# Fitting a three-helix minibinder to an Imm-5-like domain

The target here is an Imm-5-like domain-containing protein from Spirochaetota, and the binder is a 79-residue minibinder built from three helices. Every structure and every binding outcome below comes from computer modelling, not from an experiment, so whether any of these designs really binds is unknown.

Target sequence: MRDRRFVALHRGGELTPTDHRLLMVWALACTYHVRTWTSLEFNPSLLQALHTAQEWIDGKATTGDAMKASRAVHAEAKGIGDPIEQLLARCVGQAVATAHMADHCLGPAWYAIKIVREVGGSVDVERAWQLEQLSLLPPHLVILVSTAPKFTGNRSMPVSTD

Starting design: MTARERALAETRELIRIVLSLMEKLAKIYDKTKSPIVFQMFRILVKFLAIFLIMEDRLTGGPRGRLTPAEEAEEEKEWQ

Modelled complex:
Amino acid sequence: MRDRRFVALHRGGELTPTDHRLLMVWALACTYHVRTWTSLEFNPSLLQALHTAQEWIDGKATTGDAMKASRAVHAEAKGIGDPIEQLLARCVGQAVATAHMADHCLGPAWYAIKIVREVGGSVDVERAWQLEQLSLLPPHLVILVSTAPKFTGNRSMPVSTD
Amino acid sequence: MTARERALAETRELIRIVLSLMEKLAKIYDKTKSPIVFQMFRILVKFLAIFLIMEDRLTGGPRGRLTPAEEAEEEKEWQ
Repeated sequence: MRDRRFVALHRGGELTPTDHRLLMVWALACTYHVRTWTSLEFNPSLLQALHTAQEWIDGKATTGDAMKASRAVHAEAKGIGDPIEQLLARCVGQAVATAHMADHCLGPAWYAIKIVREVGGSVDVERAWQLEQLSLLPPHLVILVSTAPKFTGNRSMPVSTD
Repeated sequence: MTARERALAETRELIRIVLSLMEKLAKIYDKTKSPIVFQMFRILVKFLAIFLIMEDRLTGGPRGRLTPAEEAEEEKEWQ
């Protein structure tokens, strides 16, 4: 069952449109930052999908536009042979999918860590950066993300209940 | 209990305490919008980062916090 704190108000959850957009901003930040660990460029289809996510933040693209872009990226990723390139494509697809369901914002943080491991980088450095970047958001969103099991990786910690 | 298991339990207790304090400060911030409260909250986020890194190192280091089965299940959700 999805955490209602990540579910948009119009879907019966608790997430305001403003908070939803802020989570997308953080997801994109994590996505762009992972490139500090690899020389890979975003190919044109990834750049187009990232542009759609930015337009969605700005109110210039619909959630449907973002979903279509995310699905196209995920489909492309299946055919990518290079492991790091594939992880990068999946990272982008998850960032853009945040427009549909906000808990996808946790995906770029997850895939960034996988990329850092693959290139032999420091997971500690990247995790610290993700938290520092997150701390720029309103405190209630920092708590939301910091208590999400997919972000902490601690499956034994309770999900927020009530 | 091994020394590693004790350290892990202590780290998880610190994480719980920091998150509780963050929740309290977040409520105060929502009411006051105090820049000082915001900075106190950000300091707690730095401690949270330290404790999460400690937990990560105690549970498996380079392999992360999830088992391979849990990683595979999570990737299905991302599809």

In the starting model, helices 1 and 2 of the binder lie against a largely greasy stretch of the target. Binder residues Leu19, Met22, Tyr29, Phe38, Phe41 and Val45 meet target residues such as Leu131, Pro139, Val142, Ile143 and Thr147. Helix 2 also carries positive charge: Arg42 and Lys46 form salt bridges with the target's Glu132, and Arg57 pairs with Asp124.

Further along, a loop places Leu66 against the target's Trp110 and Arg155. Helix 3 then brings acidic residues to a basic patch, with Glu74 facing Arg155, Glu75 facing Arg90 and Lys114, and Glu77 facing Lys150. Near the binder's end, Trp78 nestles among Gln94, Leu106, Gly107 and Tyr111.

Each mutation below is made on the template, meaning the best design so far. A mutant becomes the new template only if it is predicted to bind better.

## Arg63Thr

Judged against the template, Arg63Thr is predicted to confer much improved binding to the target. Residue 63 sits in the binder's loop between helices 2 and 3. The original arginine makes only slight contact with the target's Arg117, while the threonine's backbone hydrogen-bonds to that same residue. A likely reason is that removing one of two neighboring positive charges lets the loop settle closer. The template now carries Thr63.

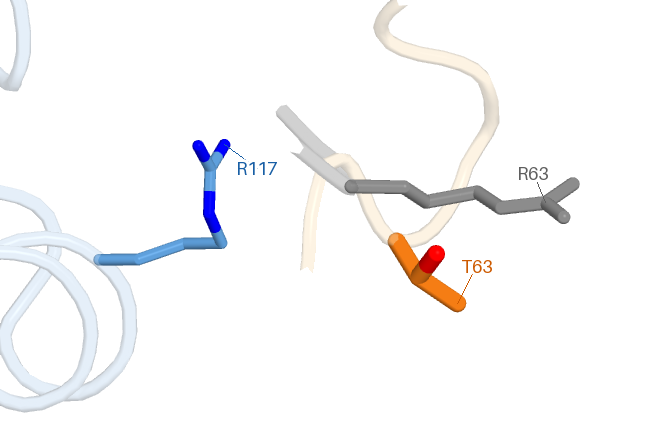
Close-up of Arg63Thr beside the target's Arg117, with the old side chain gray, the new one orange and the target's residue blue. Each close-up shows one of several predicted models, with close polar atoms joined by dashes; the discussion ignores those that don't recur across predictions.

## Arg42Lys

With Arg42Lys in place, the target is engaged far worse than by the template, according to the model. On helix 2, Arg42 forms a salt bridge with the target's Glu132 and hydrogen-bonds to Ser135. Lysine keeps the positive charge but only grazes Ser135. The binder's pose also shifts, and helix 3 loses contacts with Lys114 and Trp110. Lysine has fewer hydrogen-bonding groups than arginine, which may be why it cannot stand in here. The template keeps Arg42.

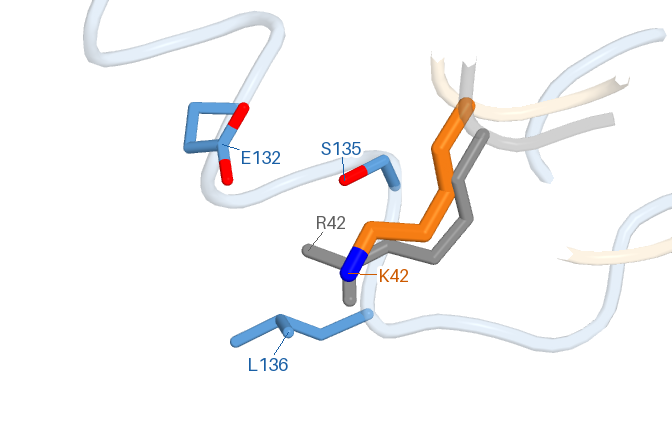
Close-up of Arg42Lys near the target's Glu132, Ser135 and Leu136.

## Glu74Tyr

This helix 3 mutation, Glu74Tyr, is predicted to weaken binding to the target by a wide margin. In the template, Glu74 rests against the target's Trp110. The tyrosine instead reaches Gln94 and Lys150, and the binder's Gly64 loses its backbone hydrogen bond to Arg117. New contacts clearly don't guarantee a better interface. One plausible factor is the loss of a negative charge from a helix that faces several basic target residues. Glu74 stays.

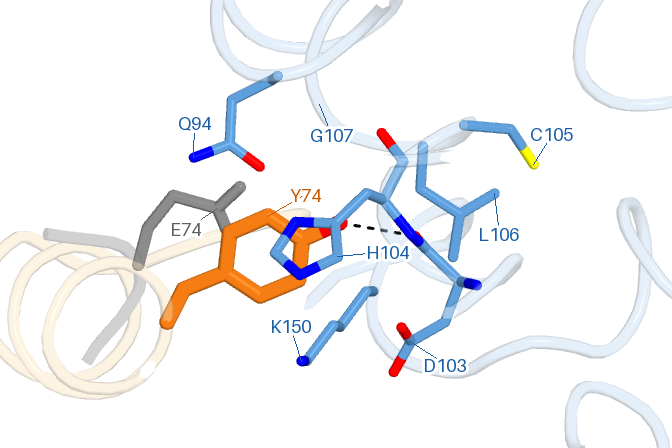
Close-up of Glu74Tyr among target residues including Gln94, Leu106, Gly107 and Lys150.

## Ile53Val

With Ile53Val, predicted binding weakens greatly. Position 53 lies on helix 2, where isoleucine sits against the target's Asp124. Valine still touches Asp124 and adds Arg127, so the local contacts don't explain the drop. The wider picture is mixed: the pose shifts, some new contacts form around Arg90, Lys114 and Ser146, and others to Arg117, Lys114 and Trp110 disappear. Valine is slightly smaller, and that may be enough to unsettle the fit. The template is unchanged.

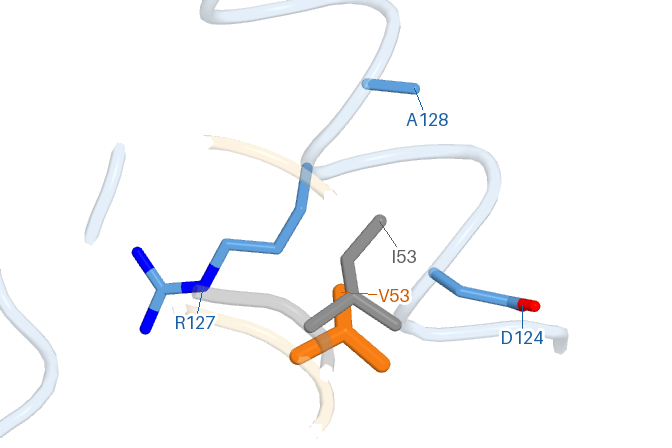
Close-up of Ile53Val near the target's Asp124, Arg127 and Ala128.

## Phe41Tyr

Compared with the template, Phe41Tyr confers strongly diminished binding in the model. Phe41, on helix 2, fills a greasy spot formed by the target's Pro139, Val142 and Ile143. Tyrosine keeps only the Pro139 contact, and on helix 1 Leu19, Met22 and Tyr29 lose their own contacts with the target. The only chemical difference is an added hydroxyl, and the extra size and polarity probably sit badly in this snug, nonpolar setting. Phe41 remains.

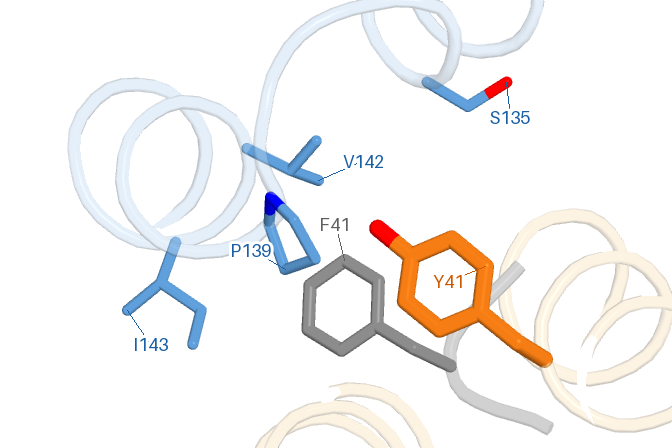
Close-up of Phe41Tyr against the target's Ser135, Pro139, Val142 and Ile143.

## Val45Leu

With Val45Leu in place, the target is engaged far worse than by the template, again by prediction. Val45 is one helical turn on from Phe41 and touches the target's Leu131 and Ser135. For the leucine mutant, the modelling settles on no reliable placement of the binder, so there are no new contacts to interpret. Both side chains are greasy, which makes leucine's larger size the natural suspect, though that is only a guess. Val45 stays in the template.

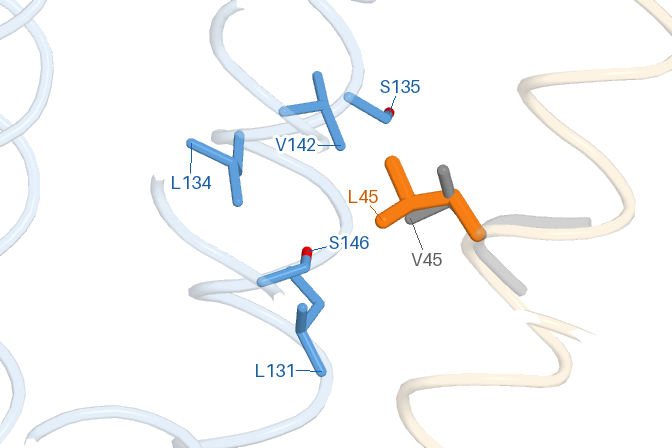
Close-up of Val45Leu, laid onto the earlier design's pose, near the target's Leu131, Ser135 and Val142.

## Leu66Arg

The loop mutation Leu66Arg is predicted to strengthen binding to the target considerably. Leu66 makes only glancing contact with Trp110 and Asn154 in the template. Arginine lies along the target's Arg117, even though it also sits close to the like-charged Arg155. Around it, the backbones of the binder's Thr59 and Gly60 hydrogen-bond to Arg155, and Glu70 forms a salt bridge with it. The longer side chain may help this loop region settle, with nearby Glu70 offsetting some of the positive charge. The template now carries both Thr63 and Arg66.

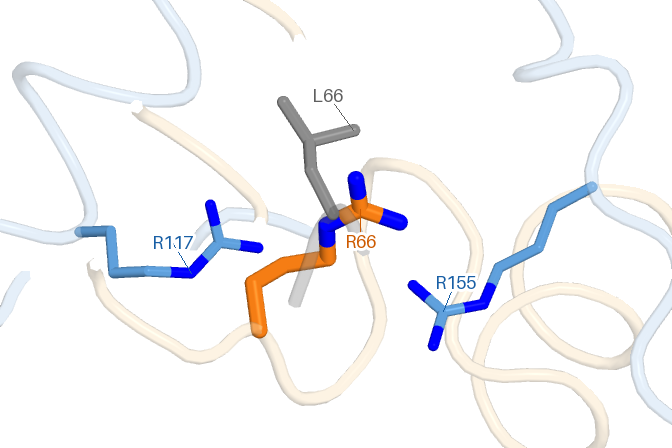
Close-up of Leu66Arg near the target's Arg117 and Arg155, with the old binder laid onto the new pose.

## Met22Gln

With Met22Gln, predicted binding holds about steady. Met22 lies on helix 1 against the target's Ile143, which glutamine hardly reaches. Val45 also loses its contact with Val142, and the backbone hydrogen bonds from Thr59 and Gly60 to Arg155 are gone. These losses would suggest a weaker mutant, yet the prediction barely moves, and the contacts don't say why. With no clear gain, the template keeps Met22.

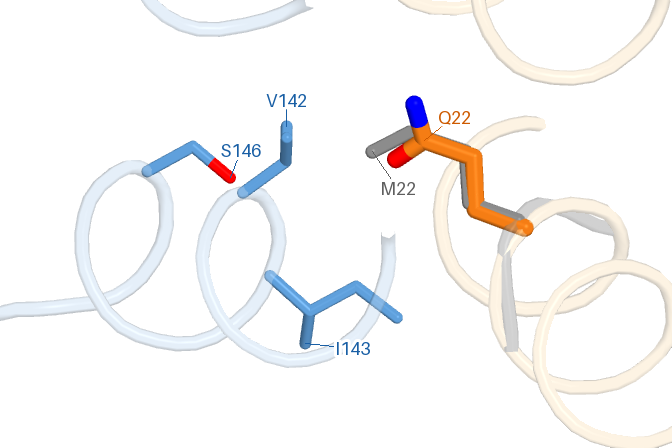
Close-up of Met22Gln near the target's Val142, Ile143 and Ser146.

## Glu5Met

Against the template, Glu5Met confers essentially no change in predicted binding. Glu5 is near the start of helix 1, where it touches the target's Val159. Methionine trades that contact for one with Met157. A charged side chain and a greasy one perform alike here, which suggests this edge of the interface is not demanding. Glu5 is kept.

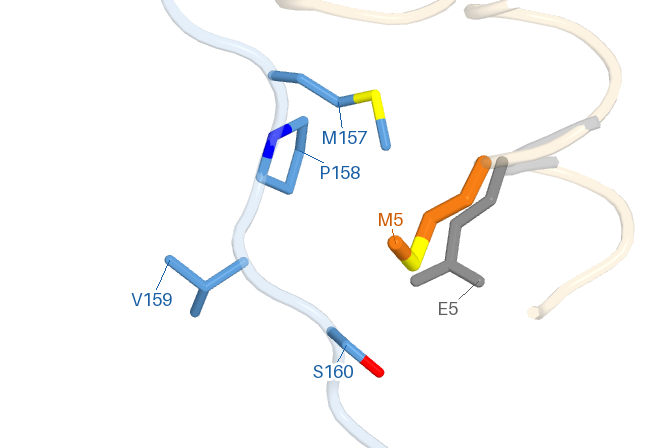
Close-up of Glu5Met near the target's Met157, Pro158, Val159 and Ser160.

## Arg42Pro

With Arg42Pro in place, the target is engaged far worse than by the template in the model. Arg42 now holds Glu132 through a salt bridge, hydrogen-bonds to both the side chain and backbone of Ser135, and rests against Leu136. Proline keeps none of this. Some helix 1 contacts appear, but Tyr29 and Phe38 lose theirs with Pro139. Proline has no charge to offer Glu132 and tends to disrupt helices, so either effect could contribute. Arg42 stays.

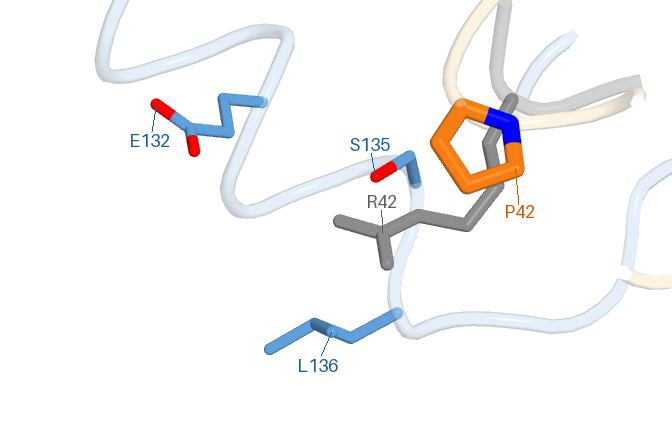
Close-up of Arg42Pro near the target's Glu132, Ser135 and Leu136.

## Arg66Glu

This charge reversal in the loop, Arg66Glu, is predicted to weaken binding to the target severely. Arg66 lies along the target's Arg117; the glutamate finds no lasting partner. Contacts from Phe38 to Leu136 and from Val45 to Val142 also go, as does Thr59's backbone hydrogen bond to Arg155. Simple charge matching would favor glutamate beside two target arginines, so charge alone cannot explain this result. Arg66 remains in the template.

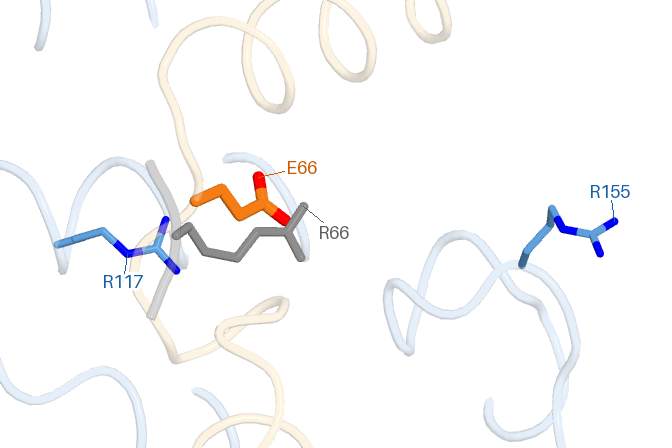
Close-up of Arg66Glu near the target's Arg117 and Arg155.

## Tyr29His

With Tyr29His, binding is predicted to stay about the same. Tyr29, on helix 1, rests against the target's Pro139, and histidine does too. Both side chains are flat aromatic rings, which probably explains why one can replace the other. The template keeps Tyr29.

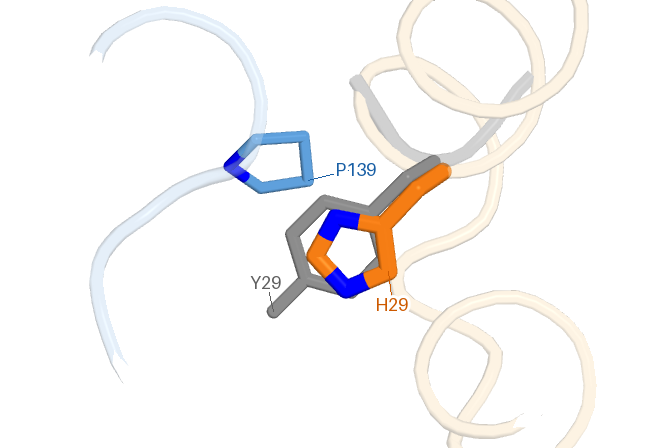
Close-up of Tyr29His against the target's Pro139.

## Glu5Gln

Relative to the template, Glu5Gln confers no real change in predicted binding. Glutamine gives up the contact with Val159 and merely brushes Asp162. The loop's contacts with Arg155 also fall away, including the backbone hydrogen bonds from Thr59 and Gly60. As with methionine, the outcome hardly responds to what sits at position 5. The template is unchanged.

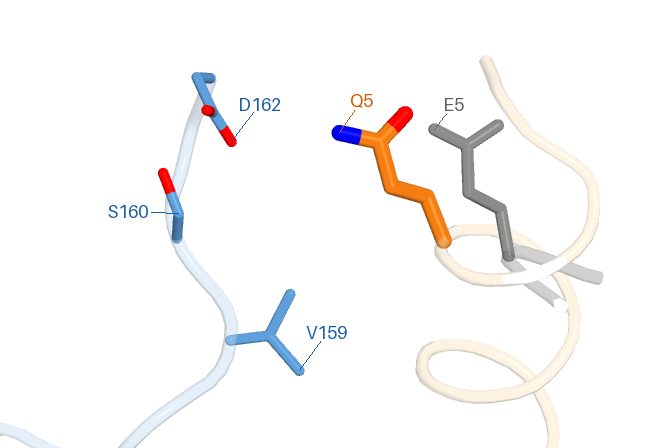
Close-up of Glu5Gln near the target's Val159, Ser160 and Asp162.

## Ala26Trp

With Ala26Trp in place, the target is engaged far worse than by the template, the model predicts. Ala26 is a small helix 1 residue that lightly touches Pro139 and Ile143. Tryptophan gains broad contact with Pro138, Pro139 and His140, but Tyr29 loses Pro139, Phe38 loses Leu136, and Arg42 loses its hydrogen bond to the backbone of Ser135. The large ring probably wedges into a space that suits a small side chain. Ala26 stays.

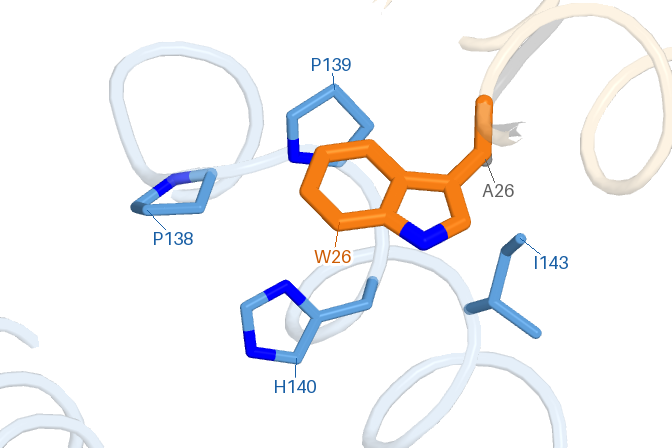
Close-up of Ala26Trp near the target's Pro138, Pro139, His140 and Ile143.

## Phe41Trp

The helix 2 mutation Phe41Trp is predicted to weaken binding to the target by a large margin. Tryptophan keeps contact with Pro139 and Val142 but loses Ile143. Leu19, Met22 and Tyr29 again lose their contacts, despite gains from Arg12, Ala26 and Leu52. Like tyrosine, tryptophan is larger than phenylalanine, so limited room is a reason that fits both mutants. Phe41 holds its place.

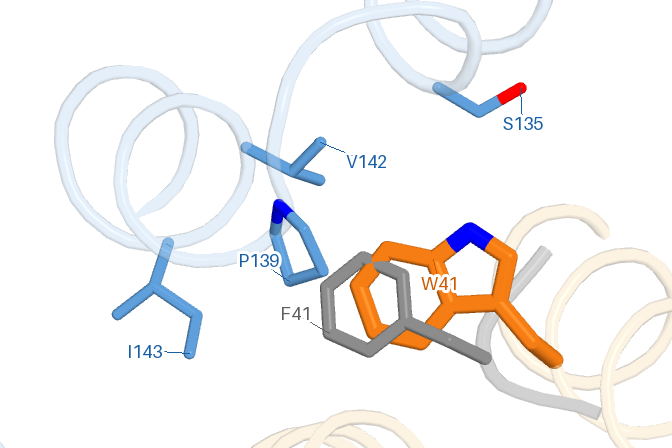
Close-up of Phe41Trp against the target's Ser135, Pro139, Val142 and Ile143.

## The best design: Arg63Thr + Leu66Arg

The overall best design is the template that carries Arg63Thr + Leu66Arg. It is predicted to bind far better than the starting design, and its modelled placement is confident.

Final design: MTARERALAETRELIRIVLSLMEKLAKIYDKTKSPIVFQMFRILVKFLAIFLIMEDRLTGGPTGRRTPAEEAEEEKEWQ

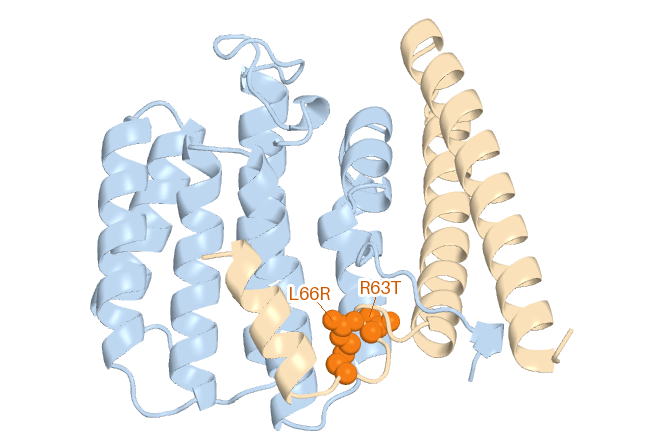
The whole final complex, with the target pale blue, the binder pale orange and the side chains that differ from the start shown as orange spheres.

## What this target wants from a binder

The predictions favor a close-fitting greasy face on helices 1 and 2. Position 41 wants phenylalanine against Pro139, Val142 and Ile143, since both larger aromatics do much worse. Position 45 favors valine over leucine, position 53 favors isoleucine over valine, and position 26 favors a small alanine over tryptophan. Adding bulk here is risky, even when it brings new contacts.

Arginine at position 42 matters too. It pairs with Glu132 and hydrogen-bonds to Ser135, and neither lysine, which keeps the charge, nor proline, which lacks it, is an adequate substitute.

In the loop, threonine is favored over arginine at 63, and arginine over both leucine and glutamate at 66. Counting charges would not predict that second preference, so it is better to model this loop than to reason from charge alone. On helix 3, glutamate is favored over tyrosine at 74, beside Trp110 and close to a basic patch.

Positions 5, 22 and 29 are more forgiving of the changes tried, with an aromatic ring at 29 kept in both versions. Other apparent anchors, including Lys46, Arg57, Glu75 and Trp78, make sensible modelled contacts but were never varied, so their importance remains an inference.